# Nanobody design against a HicB-like antitoxin

The target is a HicB-like antitoxin domain-containing protein from the Parcubacteria group.

Target sequence (possibly a single domain): MNKKSQKILSYNAIFTPNEQKGFNVSFPDFPGCVTFGNSFEDAKRYAREALELWIEELNQNKVFFFK

Starting nanobody, numbered sequentially along the chain: QVQLVESGGGLVQAGGSLRLSCAASGRISFLQAMGWFRQAQGKEREFVATIILRGSSTYYTNSVKGRFTISRDDATNTVYLQMNSLKPEDTAIYYCAAAVFGTPDSYSDPDDYRYWGQGTQVTVSS

Here is the predicted structure of the unmutated complex.
Amino acid sequence: MNKKSQKILSYNAIFTPNEQKGFNVSFPDFPGCVTFGNSFEDAKRYAREALELWIEELNQNKVFFFK
Amino acid sequence: QVQLVESGGGLVQAGGSLRLSCAASGRISFLQAMGWFRQAQGKEREFVATIILRGSSTYYTNSVKGRFTISRDDATNTVYLQMNSLKPEDTAIYYCAAAVFGTPDSYSDPDDYRYWGQGTQVTVSS
């Protein structure tokens, strides 16, 4: 499997093959926002969820985080 | 946030068994791994076992392989550590930890775990 790049919520995501026959996912614009899936489809879904959580924490104070 | 509550620690003779529990509550839908770390007096916290919640992959530090088993109950959001054939060197405070961000190859680094329980003491006498 080769590295892939896709946009998730308008941000570039780098999909790197992992040993579980799926992909690790990182976001160049958000160091530390990393996740993974055991298939490409799972990695895409989890990447969206991870990014949503990361942006929520980054762009909002803690009060908005709970909304 | 996520709250982790450990239970099941105690005093046991060498060769005995204990089962630790870690109940997770709060915003647990984002958790990707839960695991156990331990800290003996005067030592750094060390990795014991982790279960990856996306699938069922498990990882163990070498000194506990074959003796400890990590498992989960999705219905109760609880992770267990079954500890068999306990040795005095297993004596430590055992901490439950949960990760939100990370990859499967970072399971043993305590810095990758965002949430931590209070710890439960395990003491194994000779």

Every structure and change in binding described here is a computer prediction, and none is an experimental observation.

## CDR3 at the target's helices

Q: Does F101L, in the binder's CDR3, do anything to binding at all?

A: Yes, it is predicted to weaken it. The binder's Phe101 packs against the target's Cys33 and the helical residues Ala50, Leu53 and Trp54. Leucine keeps only Trp54, and the binder's Gln32 also loses its packing on the target's Phe36. Although hydrophobic, leucine seems too small to span this patch, so the starting design remains the current lead.

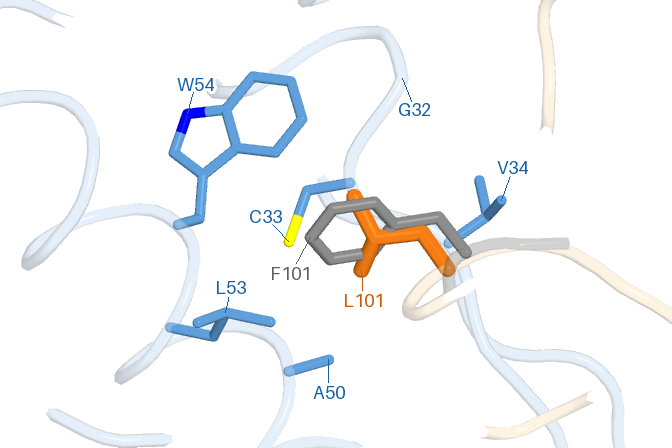
F101L near the target's Cys33, Ala50, Leu53 and Trp54, with the old side chain gray, the new one orange and target residues blue. These views use one predicted model apiece and draw its polar contacts as dashes; the text counts only contacts that most of the models share.

Q: If F101N went into the binder, would the complex be more or less stable?

A: Less stable, by prediction, and the change is dropped. The mutant has no reliable pose, so its contacts are unknown. A short, polar amide is probably a poor substitute for a ring on this hydrophobic surface.

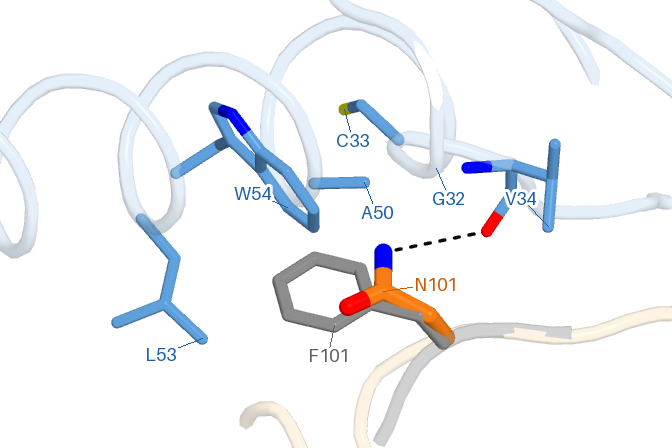
F101N with the target's Cys33, Ala50, Leu53 and Trp54.

## CDR2, CDR3 and the target's strand

Q: Relative to the current lead, would R54Y in CDR2 be expected to raise or lower binding?

A: Lower it, most likely by a lot. The binder's Arg54 hydrogen-bonds to the target's Thr35 and the backbone of Phe36, packs against Phe36 and Tyr46, and bonds through its own backbone to Asn38. The tyrosine mutant cannot be placed with confidence. A rigid ring presumably cannot reproduce arginine's flexible reach and multiple hydrogen-bond donors, and Arg54 stays.

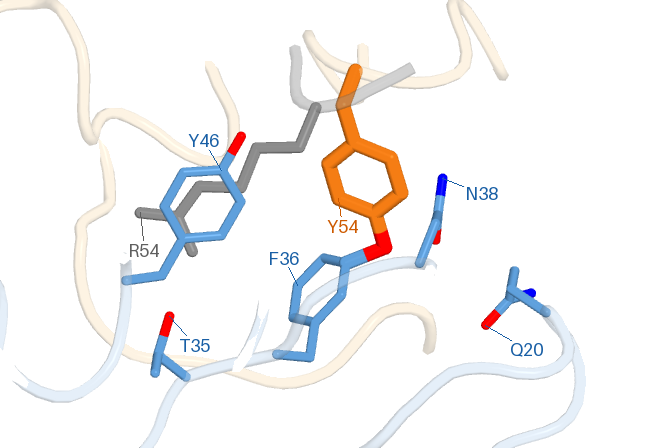
R54Y with the target's Thr35, Phe36, Asn38 and Tyr46.

Q: Does R54V make any difference to binding?

A: Yes, it is predicted to weaken it greatly and is set aside. Again no dependable pose emerges. Valine is short and has no polar group, so it probably loses both the packing against the target's aromatic rings and the side-chain hydrogen bonds.

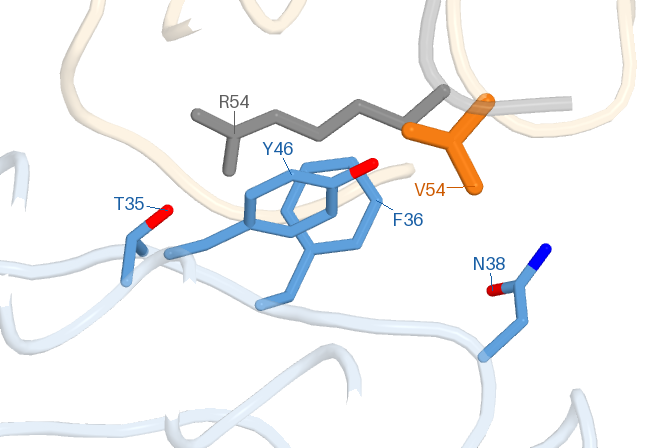
R54V beside the target's Thr35, Phe36, Asn38 and Tyr46.

Q: With G102S in CDR3, would the complex be more or less stable?

A: Less stable, as modelled, so glycine stays. The binder's Gly102 makes a backbone-to-backbone hydrogen bond with the target's strand residue Val34. Serine loses it and only brushes Val34, Thr35 and Phe36. The binder's Thr103 gains packing on Val34 and its Asp105 bonds to the target's Asn24, but these evidently do not compensate. Even a small side chain may keep the backbones from pairing.

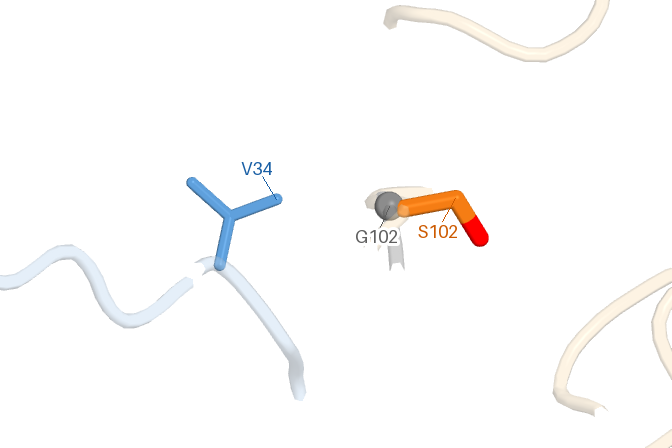
G102S next to the target's Val34.

Q: Would R54W be expected to raise or lower binding?

A: Lower it, most likely sharply, and the change is not kept. Arginine's contacts along the target's strand give way to an uncertain pose. Tryptophan offers a broad surface and a hydrogen-bond donor, but apparently bulk cannot replace arginine's shape and charged tip.

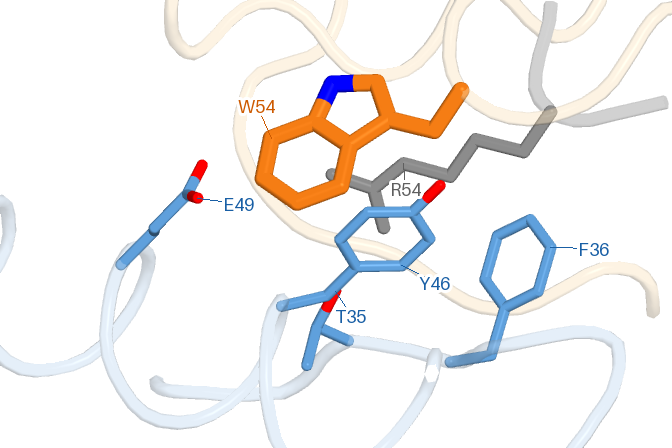
R54W with the target's Thr35, Phe36, Tyr46 and Glu49.

## Around the three binding loops

Q: Does Y59W, in CDR2, do anything to binding?

A: Not really, it is predicted to be neutral. The binder's Tyr59 only grazes the target's Gln20, and tryptophan finds no lasting contact. There seems little to gain or lose at this edge, and the current lead stands.

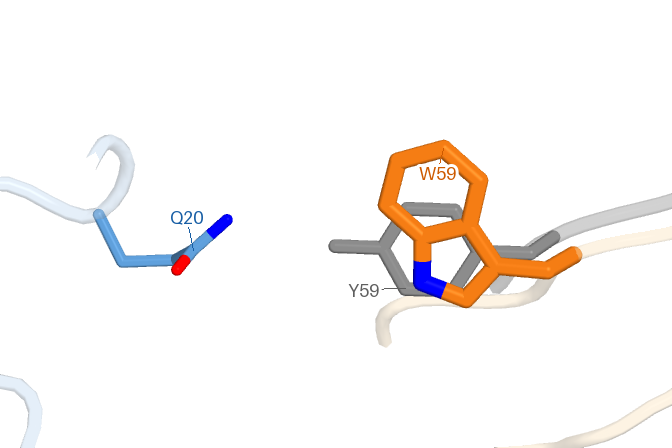
Y59W near the target's Gln20.

Q: If F30Y went into CDR1, would the complex be more or less stable?

A: About equally stable, by prediction, and it is not adopted. Either ring packs against the target's helical Leu53, and tyrosine's hydroxyl gains no hydrogen bond to the target.

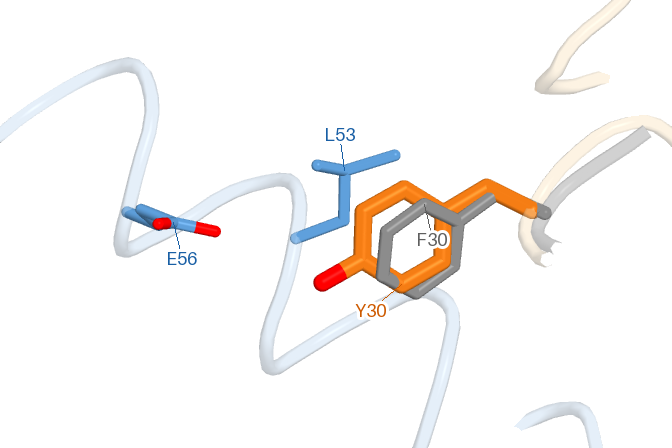
F30Y beside the target's Leu53 and Glu56.

Q: Would T103G in CDR3 be expected to raise or lower binding?

A: Neither; it would likely leave binding unchanged. The binder's Thr103 packs against the target's Asn24, whereas glycine merely skims Phe36. That packing appears dispensable, though with nothing gained the threonine stays.

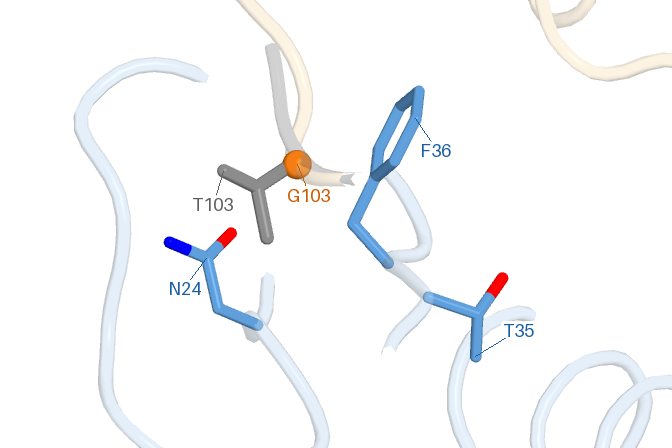
T103G with the target's Asn24, Thr35 and Phe36.

Q: Does F101H affect binding at all?

A: Yes, it is predicted to weaken it, and phenylalanine stays. The mutant yields no trustworthy pose. Histidine is aromatic but smaller and more polar, which suggests that the target's hydrophobic patch needs more than just any ring.

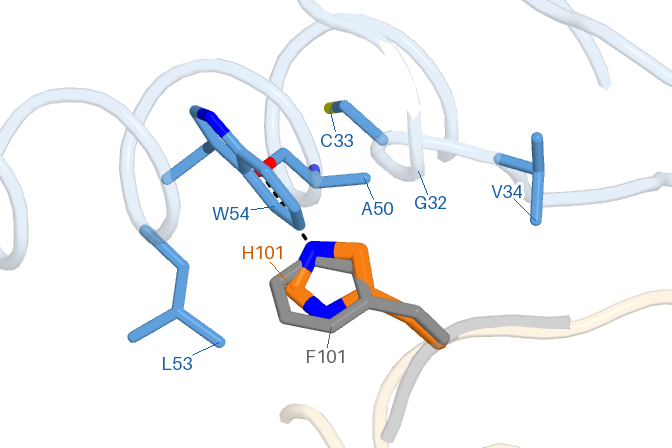
F101H with the target's Cys33, Ala50, Leu53 and Trp54.

Q: With G55A in CDR2, would the complex be more or less stable?

A: Less stable, as computed, so it is discarded. Glycine and alanine both make only slight contact with the target's Asn38, but the neighbor changes partners. The binder's Arg54 loses its hydrogen bonds to Thr35 and the Phe36 backbone and forms a salt bridge with the target's Glu49. The binder's Gln32 also comes off Phe36. Glycine may permit the loop shape that aims Arg54 at the strand.

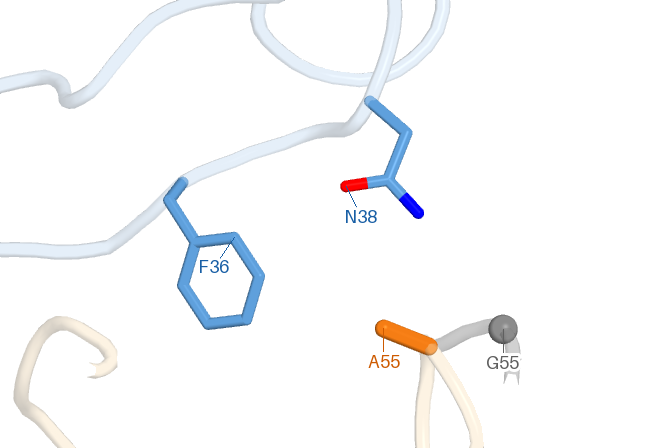
G55A near the target's Phe36 and Asn38.

Q: Would L31I in CDR1 be expected to raise or lower binding?

A: Raise it, most likely, and this mutant becomes the current lead. Neither leucine nor isoleucine keeps a steady contact with the target, so contacts do not explain the gain. Isoleucine branches closer to the backbone and might help shape the loop, but that is conjecture.

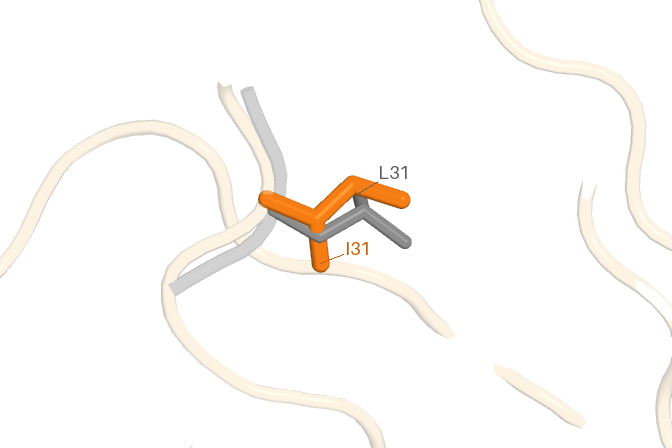
L31I, with no target residue close enough to be drawn.

## CDR3 at the patch around the target's Trp54

Q: With Ile31 carried forward, does F101Y do anything to binding?

A: Not really, the prediction is neutral and Phe101 stays. Tyrosine preserves the packing on the target's Cys33, Ala50, Leu53 and Trp54, and adds hydrogen bonds to Glu57 and the Trp54 backbone. The shared six-membered ring seems to be what matters. The new bonds may only repay the cost of taking the hydroxyl out of water.

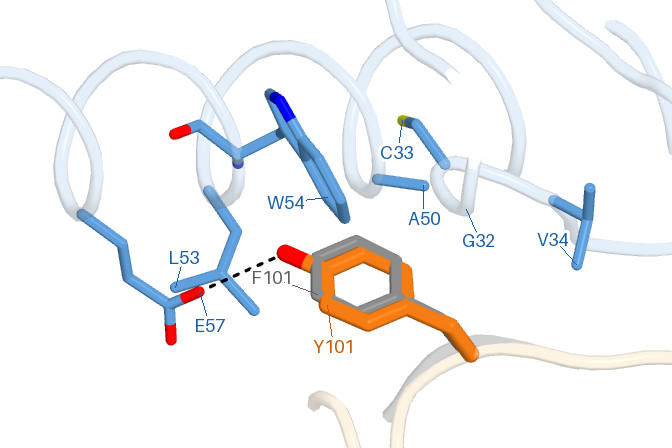
F101Y with the target's Cys33, Ala50, Leu53, Trp54 and Glu57.

Q: If F101L went into this newer lead, would the complex be more or less stable?

A: Less stable in the model, and it is again dropped. This time leucine packs against the target's Ala50 and Trp54 but misses Cys33 and Leu53. In both backgrounds it covers only part of what the ring covers.

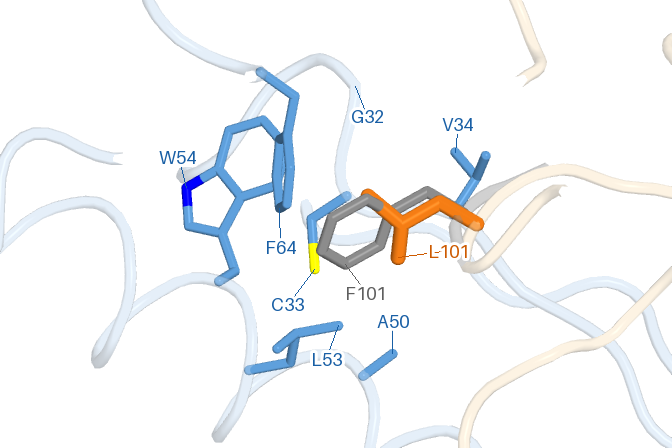
F101L in the Ile31 background, with the target's Cys33, Ala50, Leu53 and Trp54.

Q: Would F101Q be expected to raise or lower binding?

A: Lower it, most likely by a wide margin, so it is not kept. Glutamine hydrogen-bonds to the backbone of the target's Val34 but retains only Trp54 from the ring's packing partners. The binder's Gln32 also loses its hold on the target's Phe36. A polar bond seems poor compensation for so much hydrophobic contact.

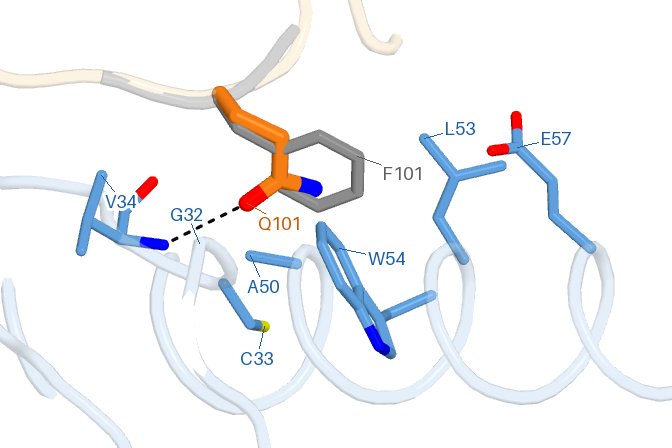
F101Q with the target's Cys33, Val34, Ala50, Leu53 and Trp54.

## The surface around the target's Phe36

Q: Does Q32F, in CDR1, make any difference to binding?

A: Not really, it is predicted to be neutral, and glutamine stays. Both side chains pack against the target's Phe36. In the mutant, the binder's Thr103 gains contact with that ring while its Ile52 loses it, so the packing seems redistributed rather than improved.

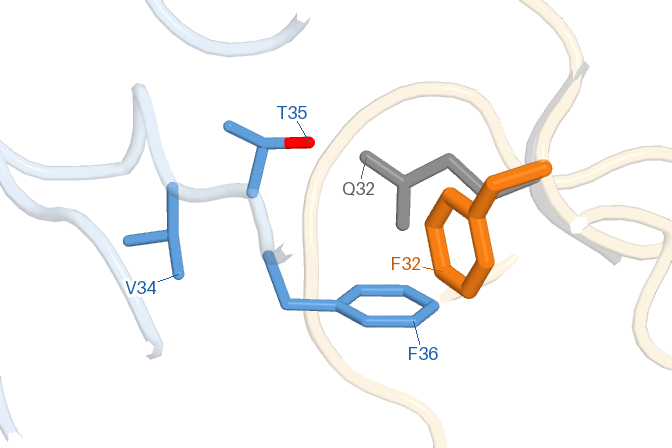
Q32F beside the target's Val34, Thr35 and Phe36.

Q: With R54S, would the complex be more or less stable?

A: Far less stable, by prediction, and Arg54 is retained. As with the other replacements here, the pose is unreliable. Serine can hydrogen-bond, but it is probably too short to reach the target's strand while packing against Phe36 and Tyr46.

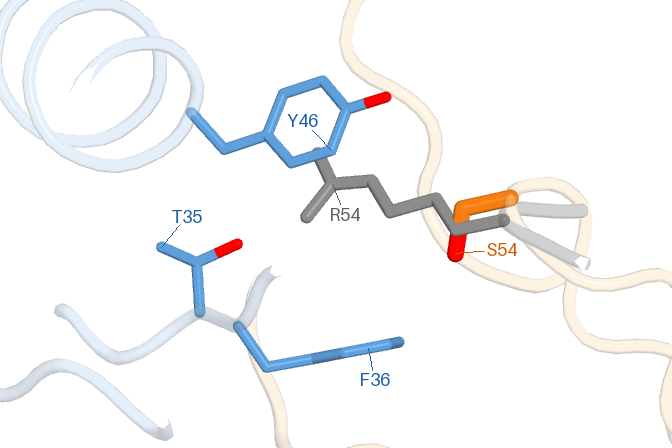
R54S with the target's Thr35, Phe36 and Tyr46.

## The acidic face of the target's helix

Q: Would F30A in CDR1 be expected to raise or lower binding?

A: Raise it, most likely, and the mutant becomes the current lead. In the Ile31 background, the binder's Phe30 packs against the target's Glu49 and Leu53, while alanine keeps only Glu49. Elsewhere, the binder's Arg27 gains a salt bridge to Glu49, and its framework residue Gln1 bonds to the target's Gln60 and, through its own backbone, to Glu56. The binder's Ile52 and Pro104 lose their packing on Phe36.

Removing the ring may let the binder settle closer to the acidic helix. That would also fit the neutral prediction for F30Y, which keeps the bulk.

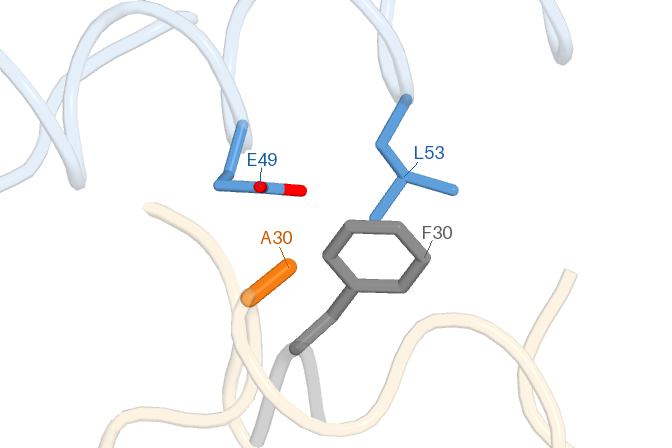
F30A beside the target's Glu49 and Leu53.

Q: Does R114D, in CDR3, do anything to binding?

A: Not really, it is predicted to be neutral and is left out. The binder's Arg114 forms a salt bridge with the target's Glu57 in the starting design, but in the current lead it only brushes Trp54 and Glu57. Aspartate makes no persistent contact, and the binder's Gln32 loses a hydrogen bond to the target's Thr35. The charge reversal is probably tolerated because this position is already loosely engaged.

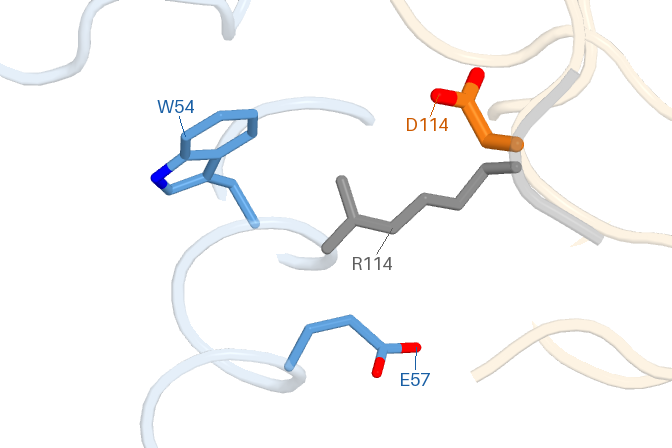
R114D near the target's Trp54 and Glu57.

## The whole interface

The best design carries L31I and F30A. It is predicted to bind far better than the starting nanobody, with moderate confidence in the modelled interface.

Final sequence: QVQLVESGGGLVQAGGSLRLSCAASGRISAIQAMGWFRQAQGKEREFVATIILRGSSTYYTNSVKGRFTISRDDATNTVYLQMNSLKPEDTAIYYCAAAVFGTPDSYSDPDDYRYWGQGTQVTVSS

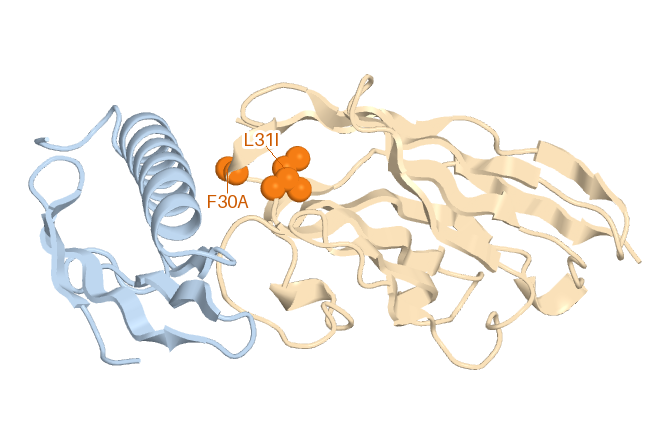
The final complex, with the target pale blue, the binder pale orange and the side chains that differ from the start as orange spheres.

The predictions favor two anchors on the binder. One is a large, mostly nonpolar ring at position 101, phenylalanine or tyrosine, covering the target's Cys33, Ala50, Leu53 and Trp54, with the binder's Val100 alongside on Leu53. The other is arginine at position 54, bonding to the target's Thr35 and Phe36 backbone and packing against Phe36 and Tyr46. Each is best followed by glycine: Gly102 pairs with the target's Val34 backbone, and Gly55 appears to keep the arginine in place.

In CDR1, the predictions favor isoleucine at 31 and a small alanine at 30. With these, the binder's Arg27 forms salt bridges with the target's Glu49, Glu52 and Glu56, while the binder's Ser29, Gln1 and Tyr115 add hydrogen bonds along the helix, though none of these residues is tested individually. Binder positions 32, 59, 103 and 114 tolerate the changes tried without predicted gain. The changes to avoid, by these predictions, are smaller or strongly polar side chains at 101, replacing Arg54, and adding a side chain at either glycine.